# Substitutions in a minibinder against a Russula ochroleuca NADAR protein

The target was a NADAR domain-containing protein from Russula ochroleuca.

Target sequence: MTGGGSPTPLTGGGTISVPSSAVRRGGPTQTAPPLPSVIKVNGYGEFSGLLHNSPHSVSFEGELYPTALHLFEACKFLPHRPDLADCIRQCESVEEVISISAELADFIRRDWGKVMLSTMDEVLYLKFRQHRDLRRLLSSTYPAKLVYVESRDLFWGDGAGAGMNELGKLLMHVCERLRNERGM

Starting binder: MSEMKKKAIALAEYGKRFNFIKSVMEAIAEEIKEEEPDFDLDKLKKALLERGMDPKDVDLVIDILRKKLSQ

All structures and outcomes here were computed by a prediction model, with nothing measured in an assay.

## 1. R17M

R17, on the binder's first helix, formed a salt bridge with target D153. Predicted binding with R17M worsened sharply, so the starting design remained the template. The variant could not be placed reliably on the target. Methionine is long but uncharged, which suggested that the charge pair mattered.

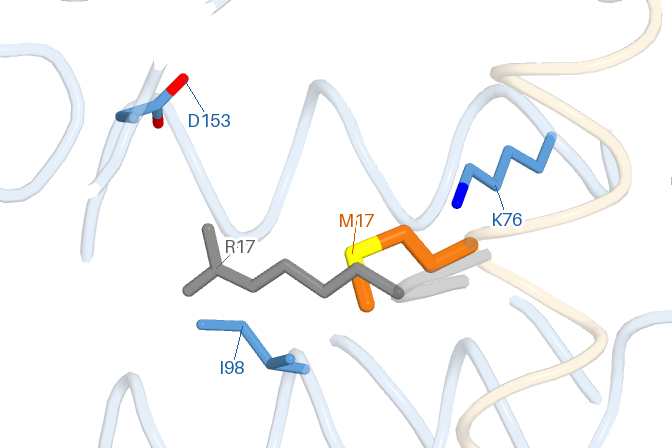
R17M laid onto the template's pose near target K76, I98 and D153, with the old side chain gray, the new one orange and target residues blue. Each close-up shows one of several predicted models, with close polar atoms joined by dashes; some don't hold up in repeat predictions, and the text doesn't count them.

## 2. A10S

Binder A10, also on helix 1, sat against target L154 and F155. Serine there sent modelled binding far below the template's. No convincing bound arrangement emerged, possibly because a hydroxyl is costly to bury against two nonpolar side chains without a hydrogen-bond partner.

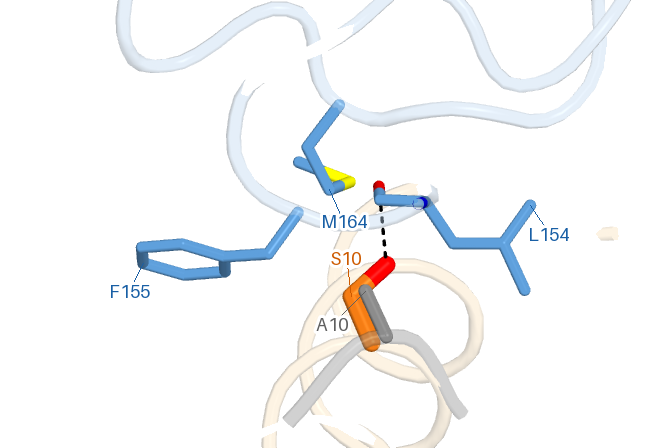
A10S with target L154, F155 and M164.

## 3. E3F and F18Q

Two helix 1 residues changed together: E3, which grazed target M164, and F18, which rested on target I98. The E3F/F18Q variant was predicted to perform better than the template and replaced it.

F3 packed against M164, while Q18 kept the I98 contact and added a hydrogen bond to target K76. Binder N19 also gained packing against target A102. Better nonpolar cover for the methionine and a polar partner for the lysine were both plausible benefits, but neither substitution was tested alone.

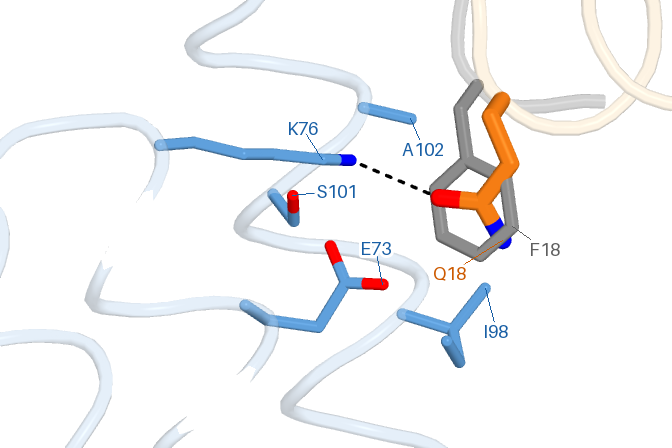
F18Q with target E73, K76, I98, S101 and A102.

## 4. F20R

F20, in the loop after the binder's first helix, nestled against target K76, I108 and W112. In the F20R variant, the computed interaction was greatly weakened. The binder's position became uncertain. Arginine probably suited the nonpolar I108 and W112 poorly, and it would have brought a positive charge close to K76.

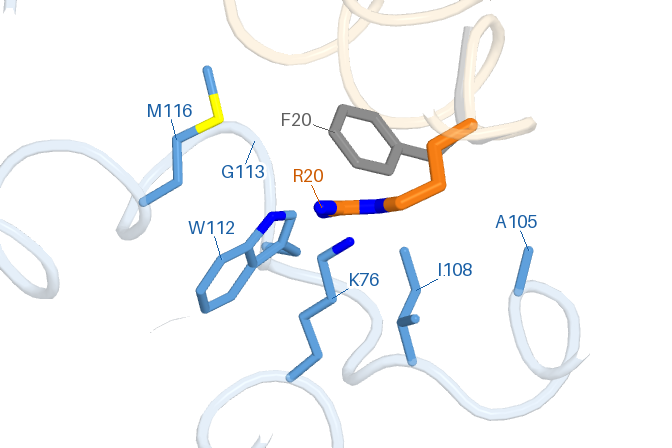
F20R overlaid on the template's pose, with target residues including K76, I108 and W112.

## 5. Y14F

On helix 1, Y14 contacted target M116, F155 and W156 and hydrogen-bonded to W156. Expected binding with Y14F fell steeply.

The ring still touched all three residues, but the hydrogen bond was gone, and binder A10 lost contact with F155. Since only the hydroxyl had been removed, that group likely helped seat the helix on this otherwise greasy patch.

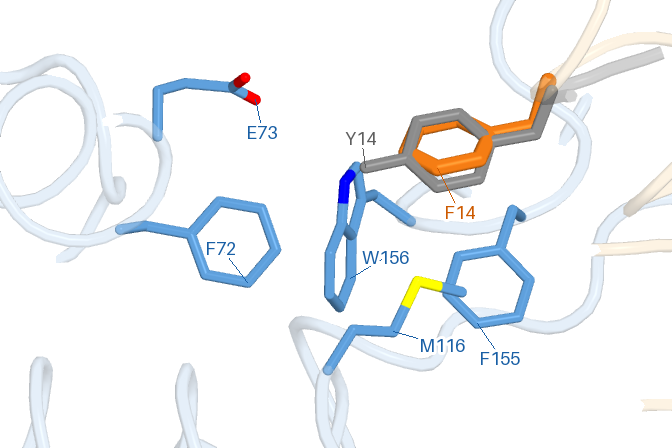
Y14F with target F72, E73, M116, F155 and W156.

## 6. N19S

The binder's loop residue N19 hydrogen-bonded to the backbone of target A102 and touched both A102 and A105. N19S brought predicted binding down relative to the template.

Serine kept only the packing against A102, and binder Q18 lost its contact with target I98. The shorter side chain apparently could not reach the backbone as the asparagine amide had.

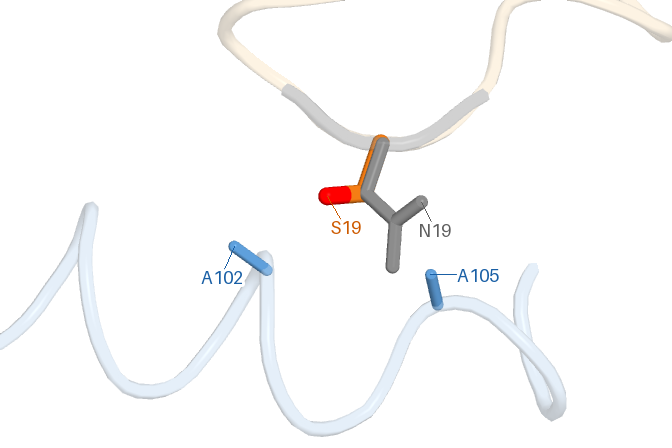
N19S with target A102 and A105.

## 7. R51E

R51 reached from the binder's third helix to lie against target L154. The R51E variant performed far worse than the template in the prediction. It gave no dependable pose. Glutamate offers less aliphatic length to cover a leucine, and its charge may have been unwelcome near target D153.

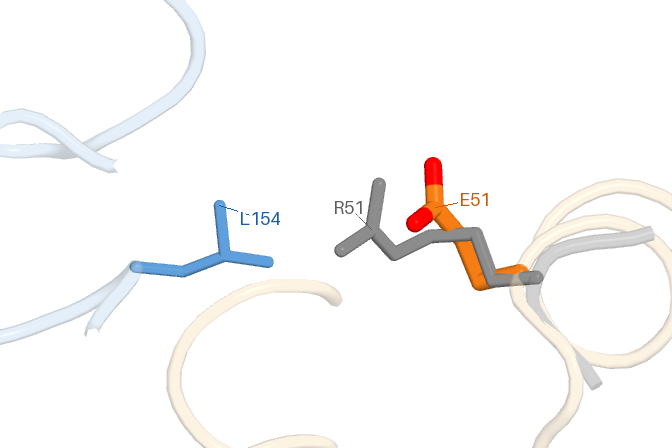
R51E superimposed on the template's pose beside target L154.

## 8. S23D and R51K

S23, on binder helix 2, hydrogen-bonded to the backbone of target G113, while binder R51 leaned on target L154. In the S23D/R51K variant, the modelled interaction was severely weakened.

No trustworthy complex was obtained. Aspartate normally cannot donate a side-chain hydrogen bond as serine can, and lysine keeps arginine's charge without its broad, flat tip. Either substitution, or both, could have been responsible.

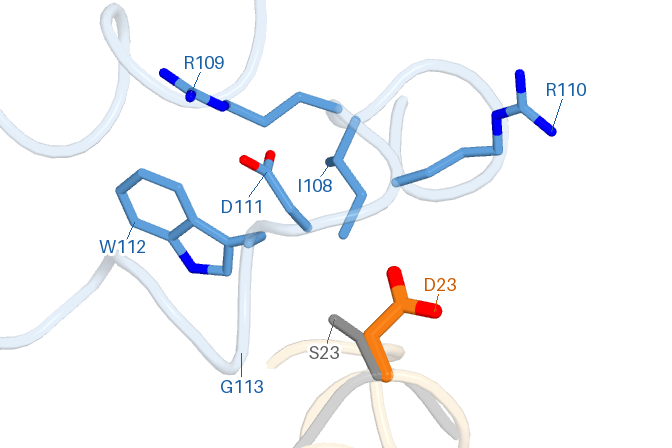
S23D laid onto the template's pose beside target I108 through G113.

## 9. E13M

In the template, E13 on helix 1 only brushed target L154. Predicted binding with E13M dropped a long way. Methionine did pack against L154, so the contacts did not explain the loss. The glutamate may have had an electrostatic or helix-stabilizing role.

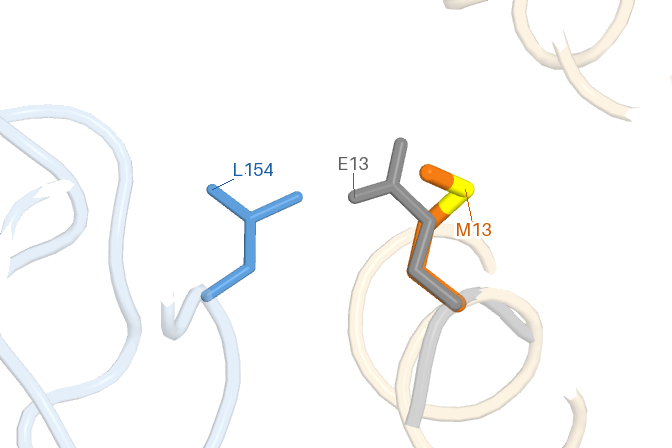
E13M with target L154.

## 10. I9L

Binder I9, one helical turn earlier, also made marginal contact with target L154. I9L left computed binding about level with the template, which kept isoleucine. Leucine made fuller contact with L154, but extra packing at this spot seemed to add little.

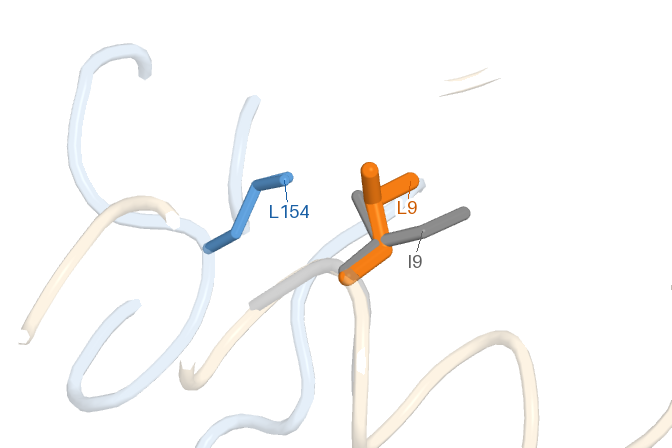
I9L with target L154.

## 11. S23Q

This substitution replaced binder S23, the hydrogen-bond partner of the target's G113 backbone. The S23Q variant was predicted to perform on par with the template and was not carried forward.

Glutamine bonded to the backbone of both W112 and G113. The site appeared to have room for a longer neutral polar residue, though the added bond brought no clear gain.

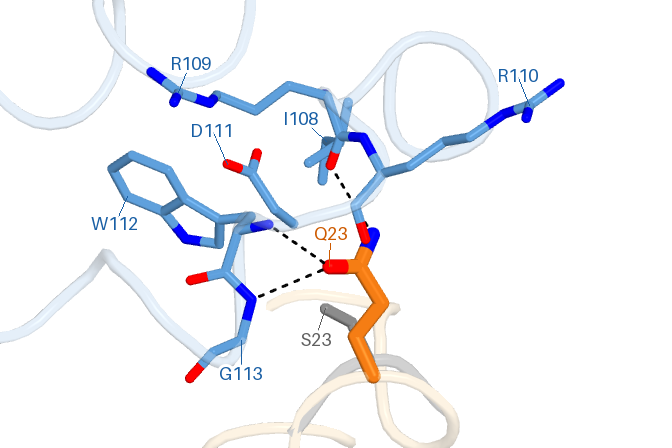
S23Q with target I108 through G113.

## 12. Y14D

Binder Y14 lay against target M116, F155 and W156, with its hydrogen bond to the tryptophan. In the Y14D variant, the expected interaction was much weaker. The binder had no well-defined placement. Aspartate removed the ring and put a short, charged group beside hydrophobic residues, probably sacrificing both the packing and the bond.

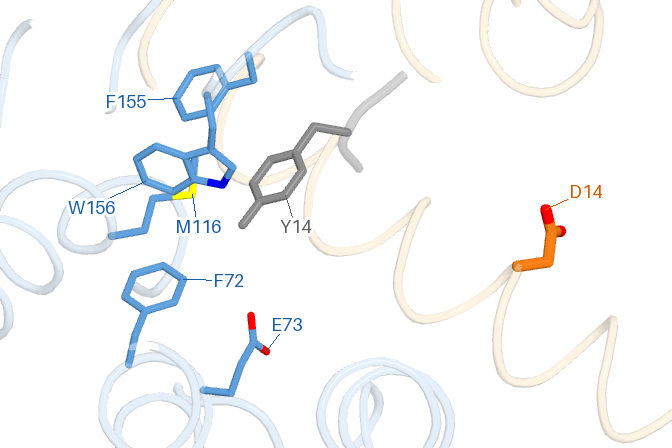
Y14D overlaid on the template's pose with target F72, E73, M116, F155 and W156.

## 13. A10Y and Y14I

These helix 1 neighbors shared target F155, with A10 also touching L154 and Y14 also touching M116 and W156. Modelled binding with A10Y and Y14I worsened drastically.

The pose was again unresolved. Tyrosine may have been too bulky for alanine's space, and isoleucine lacked both the ring and the hydroxyl of Y14. Their separate effects could not be told apart.

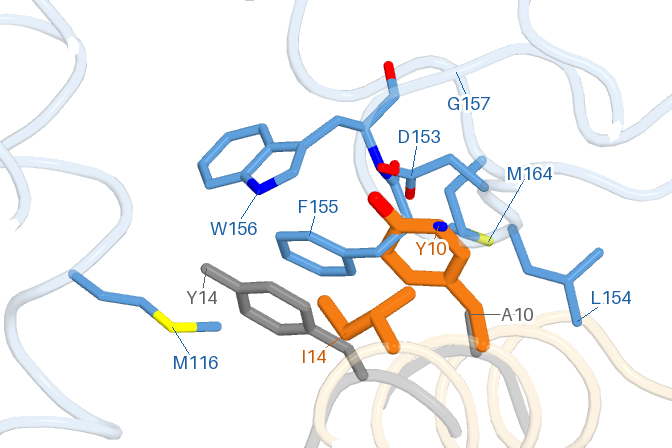
A10Y and Y14I laid onto the template's pose, with target residues including M116, L154, F155 and W156.

## 14. R17S

Binder R17, paired with target D153, was changed to serine. R17S put predicted binding far below the template's.

The salt bridge disappeared, and S17 touched target A105 instead. Binder N19 left target A102 and bonded to the backbone of target D106, while binder Q18 lost target I98. Together with R17M, this rearrangement suggested that the salt bridge held the binder in register.

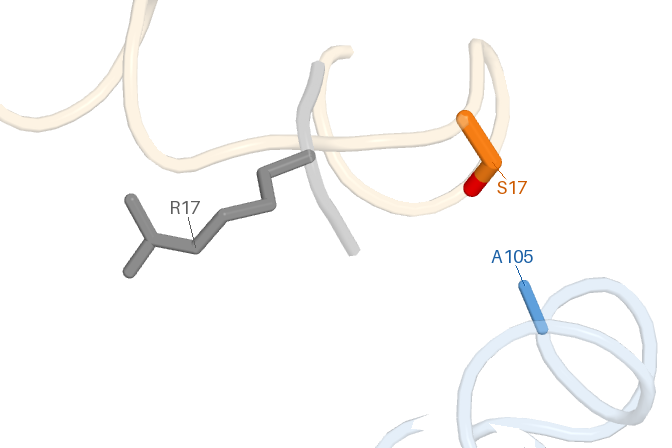
R17S near target A105, with the old binder laid onto the new pose.

## 15. F3Y

F3, near the start of binder helix 1, rested on target M164. The F3Y variant outperformed the template in the prediction and became the new template.

Tyrosine packed against the same methionine, so the contacts offered no clear reason for the gain. A ring with a polar tip may have been better suited to a partly exposed position.

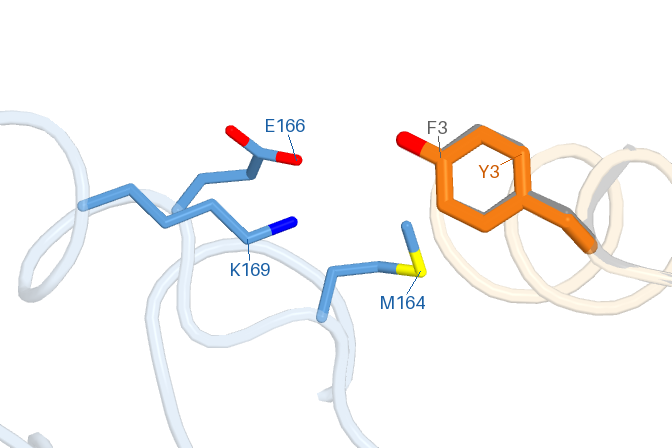
F3Y with target M164, E166 and K169.

## 16. E13W and R51F

Both binder residues faced target L154, E13 skimming it from helix 1 and R51 pressing on it from helix 3. In the E13W/R51F variant, the computed interaction was heavily weakened.

No reliable binding mode was found. The two rings might have crowded the leucine, or the original charges might have been needed. Each position had already fared badly with a different single substitution, so neither could be singled out.

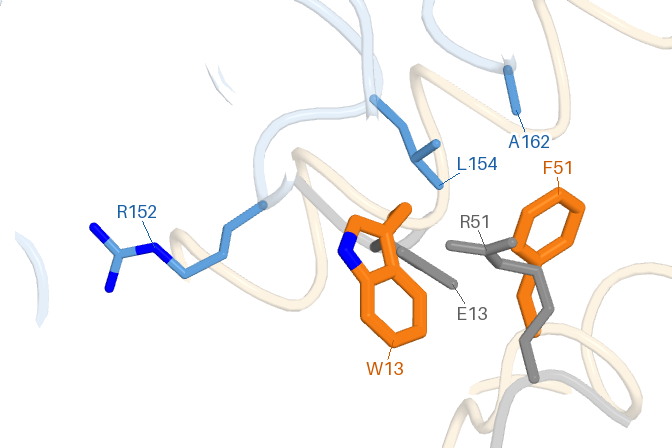
E13W and R51F with target R152, L154 and A162.

## 17. K6W

K6, on binder helix 1, ran along target A162, G163 and M164 and hydrogen-bonded to the G163 backbone. Predicted binding with K6W deteriorated greatly. The variant's position on the target was uncertain. A rigid indole probably could not follow this loop and reach its backbone as the flexible lysine had.

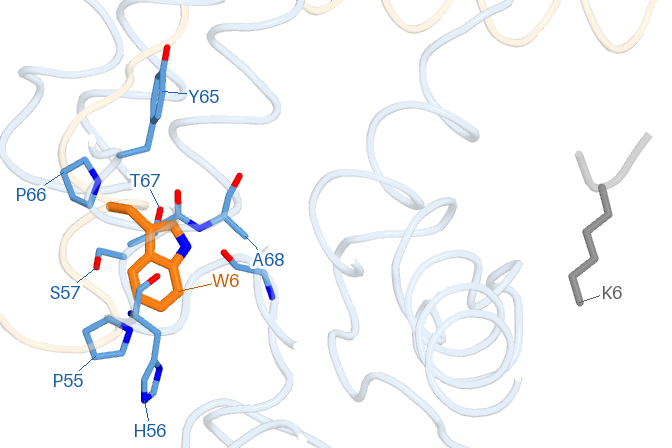
K6W laid onto the template's pose, with target residues including H52, H56 and Y65.

## The final design and what the predictions favored

The best design was variant 15, which differed from the start by E3Y and F18Q. It was predicted to bind far better than the starting design, and its interface was modelled with confidence.

Final binder: MSYMKKKAIALAEYGKRQNFIKSVMEAIAEEIKEEEPDFDLDKLKKALLERGMDPKDVDLVIDILRKKLSQ

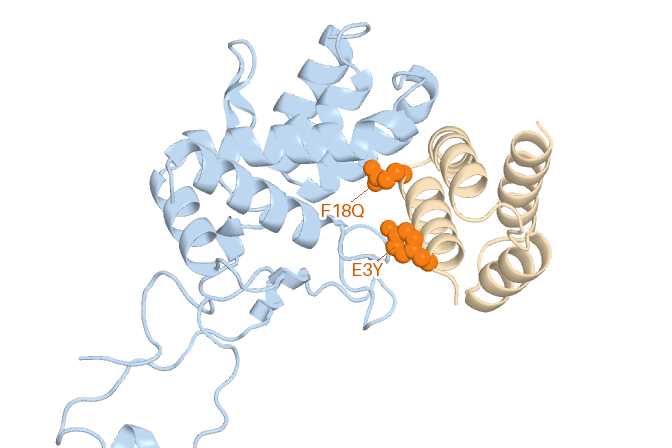
The final complex, with the target pale blue, the binder pale orange and the side chains that differ from the start as orange spheres.

The predictions favored a first helix fitted closely to the target's D153 to W156 loop. On the binder, that meant a small nonpolar alanine at 10, tyrosine with its hydroxyl at 14, and arginine at 17 to pair with D153. They also favored keeping F20 against target I108 and W112, R51 against target L154, and E13 despite its slight contact.

Around this core, the preferred side chains could bond to the target's backbone: lysine at 6, asparagine at 19, and serine or glutamine at 23. The gains came with an aromatic residue at 3 beside target M164, tyrosine more so than phenylalanine, alongside glutamine at 18. The contribution of Q18 was never isolated, and in the final model it touched target I98 without the earlier bond to K76.

The predictions argued against removing the salt bridge or the tyrosine hydroxyl, putting polar or charged groups in place of binder A10 or F20, and swapping K6 or the E13/R51 pair for bulky rings. Added hydrophobic contact was not enough in itself: more packing on target L154 made little difference from position 9 and came with a large predicted loss from position 13.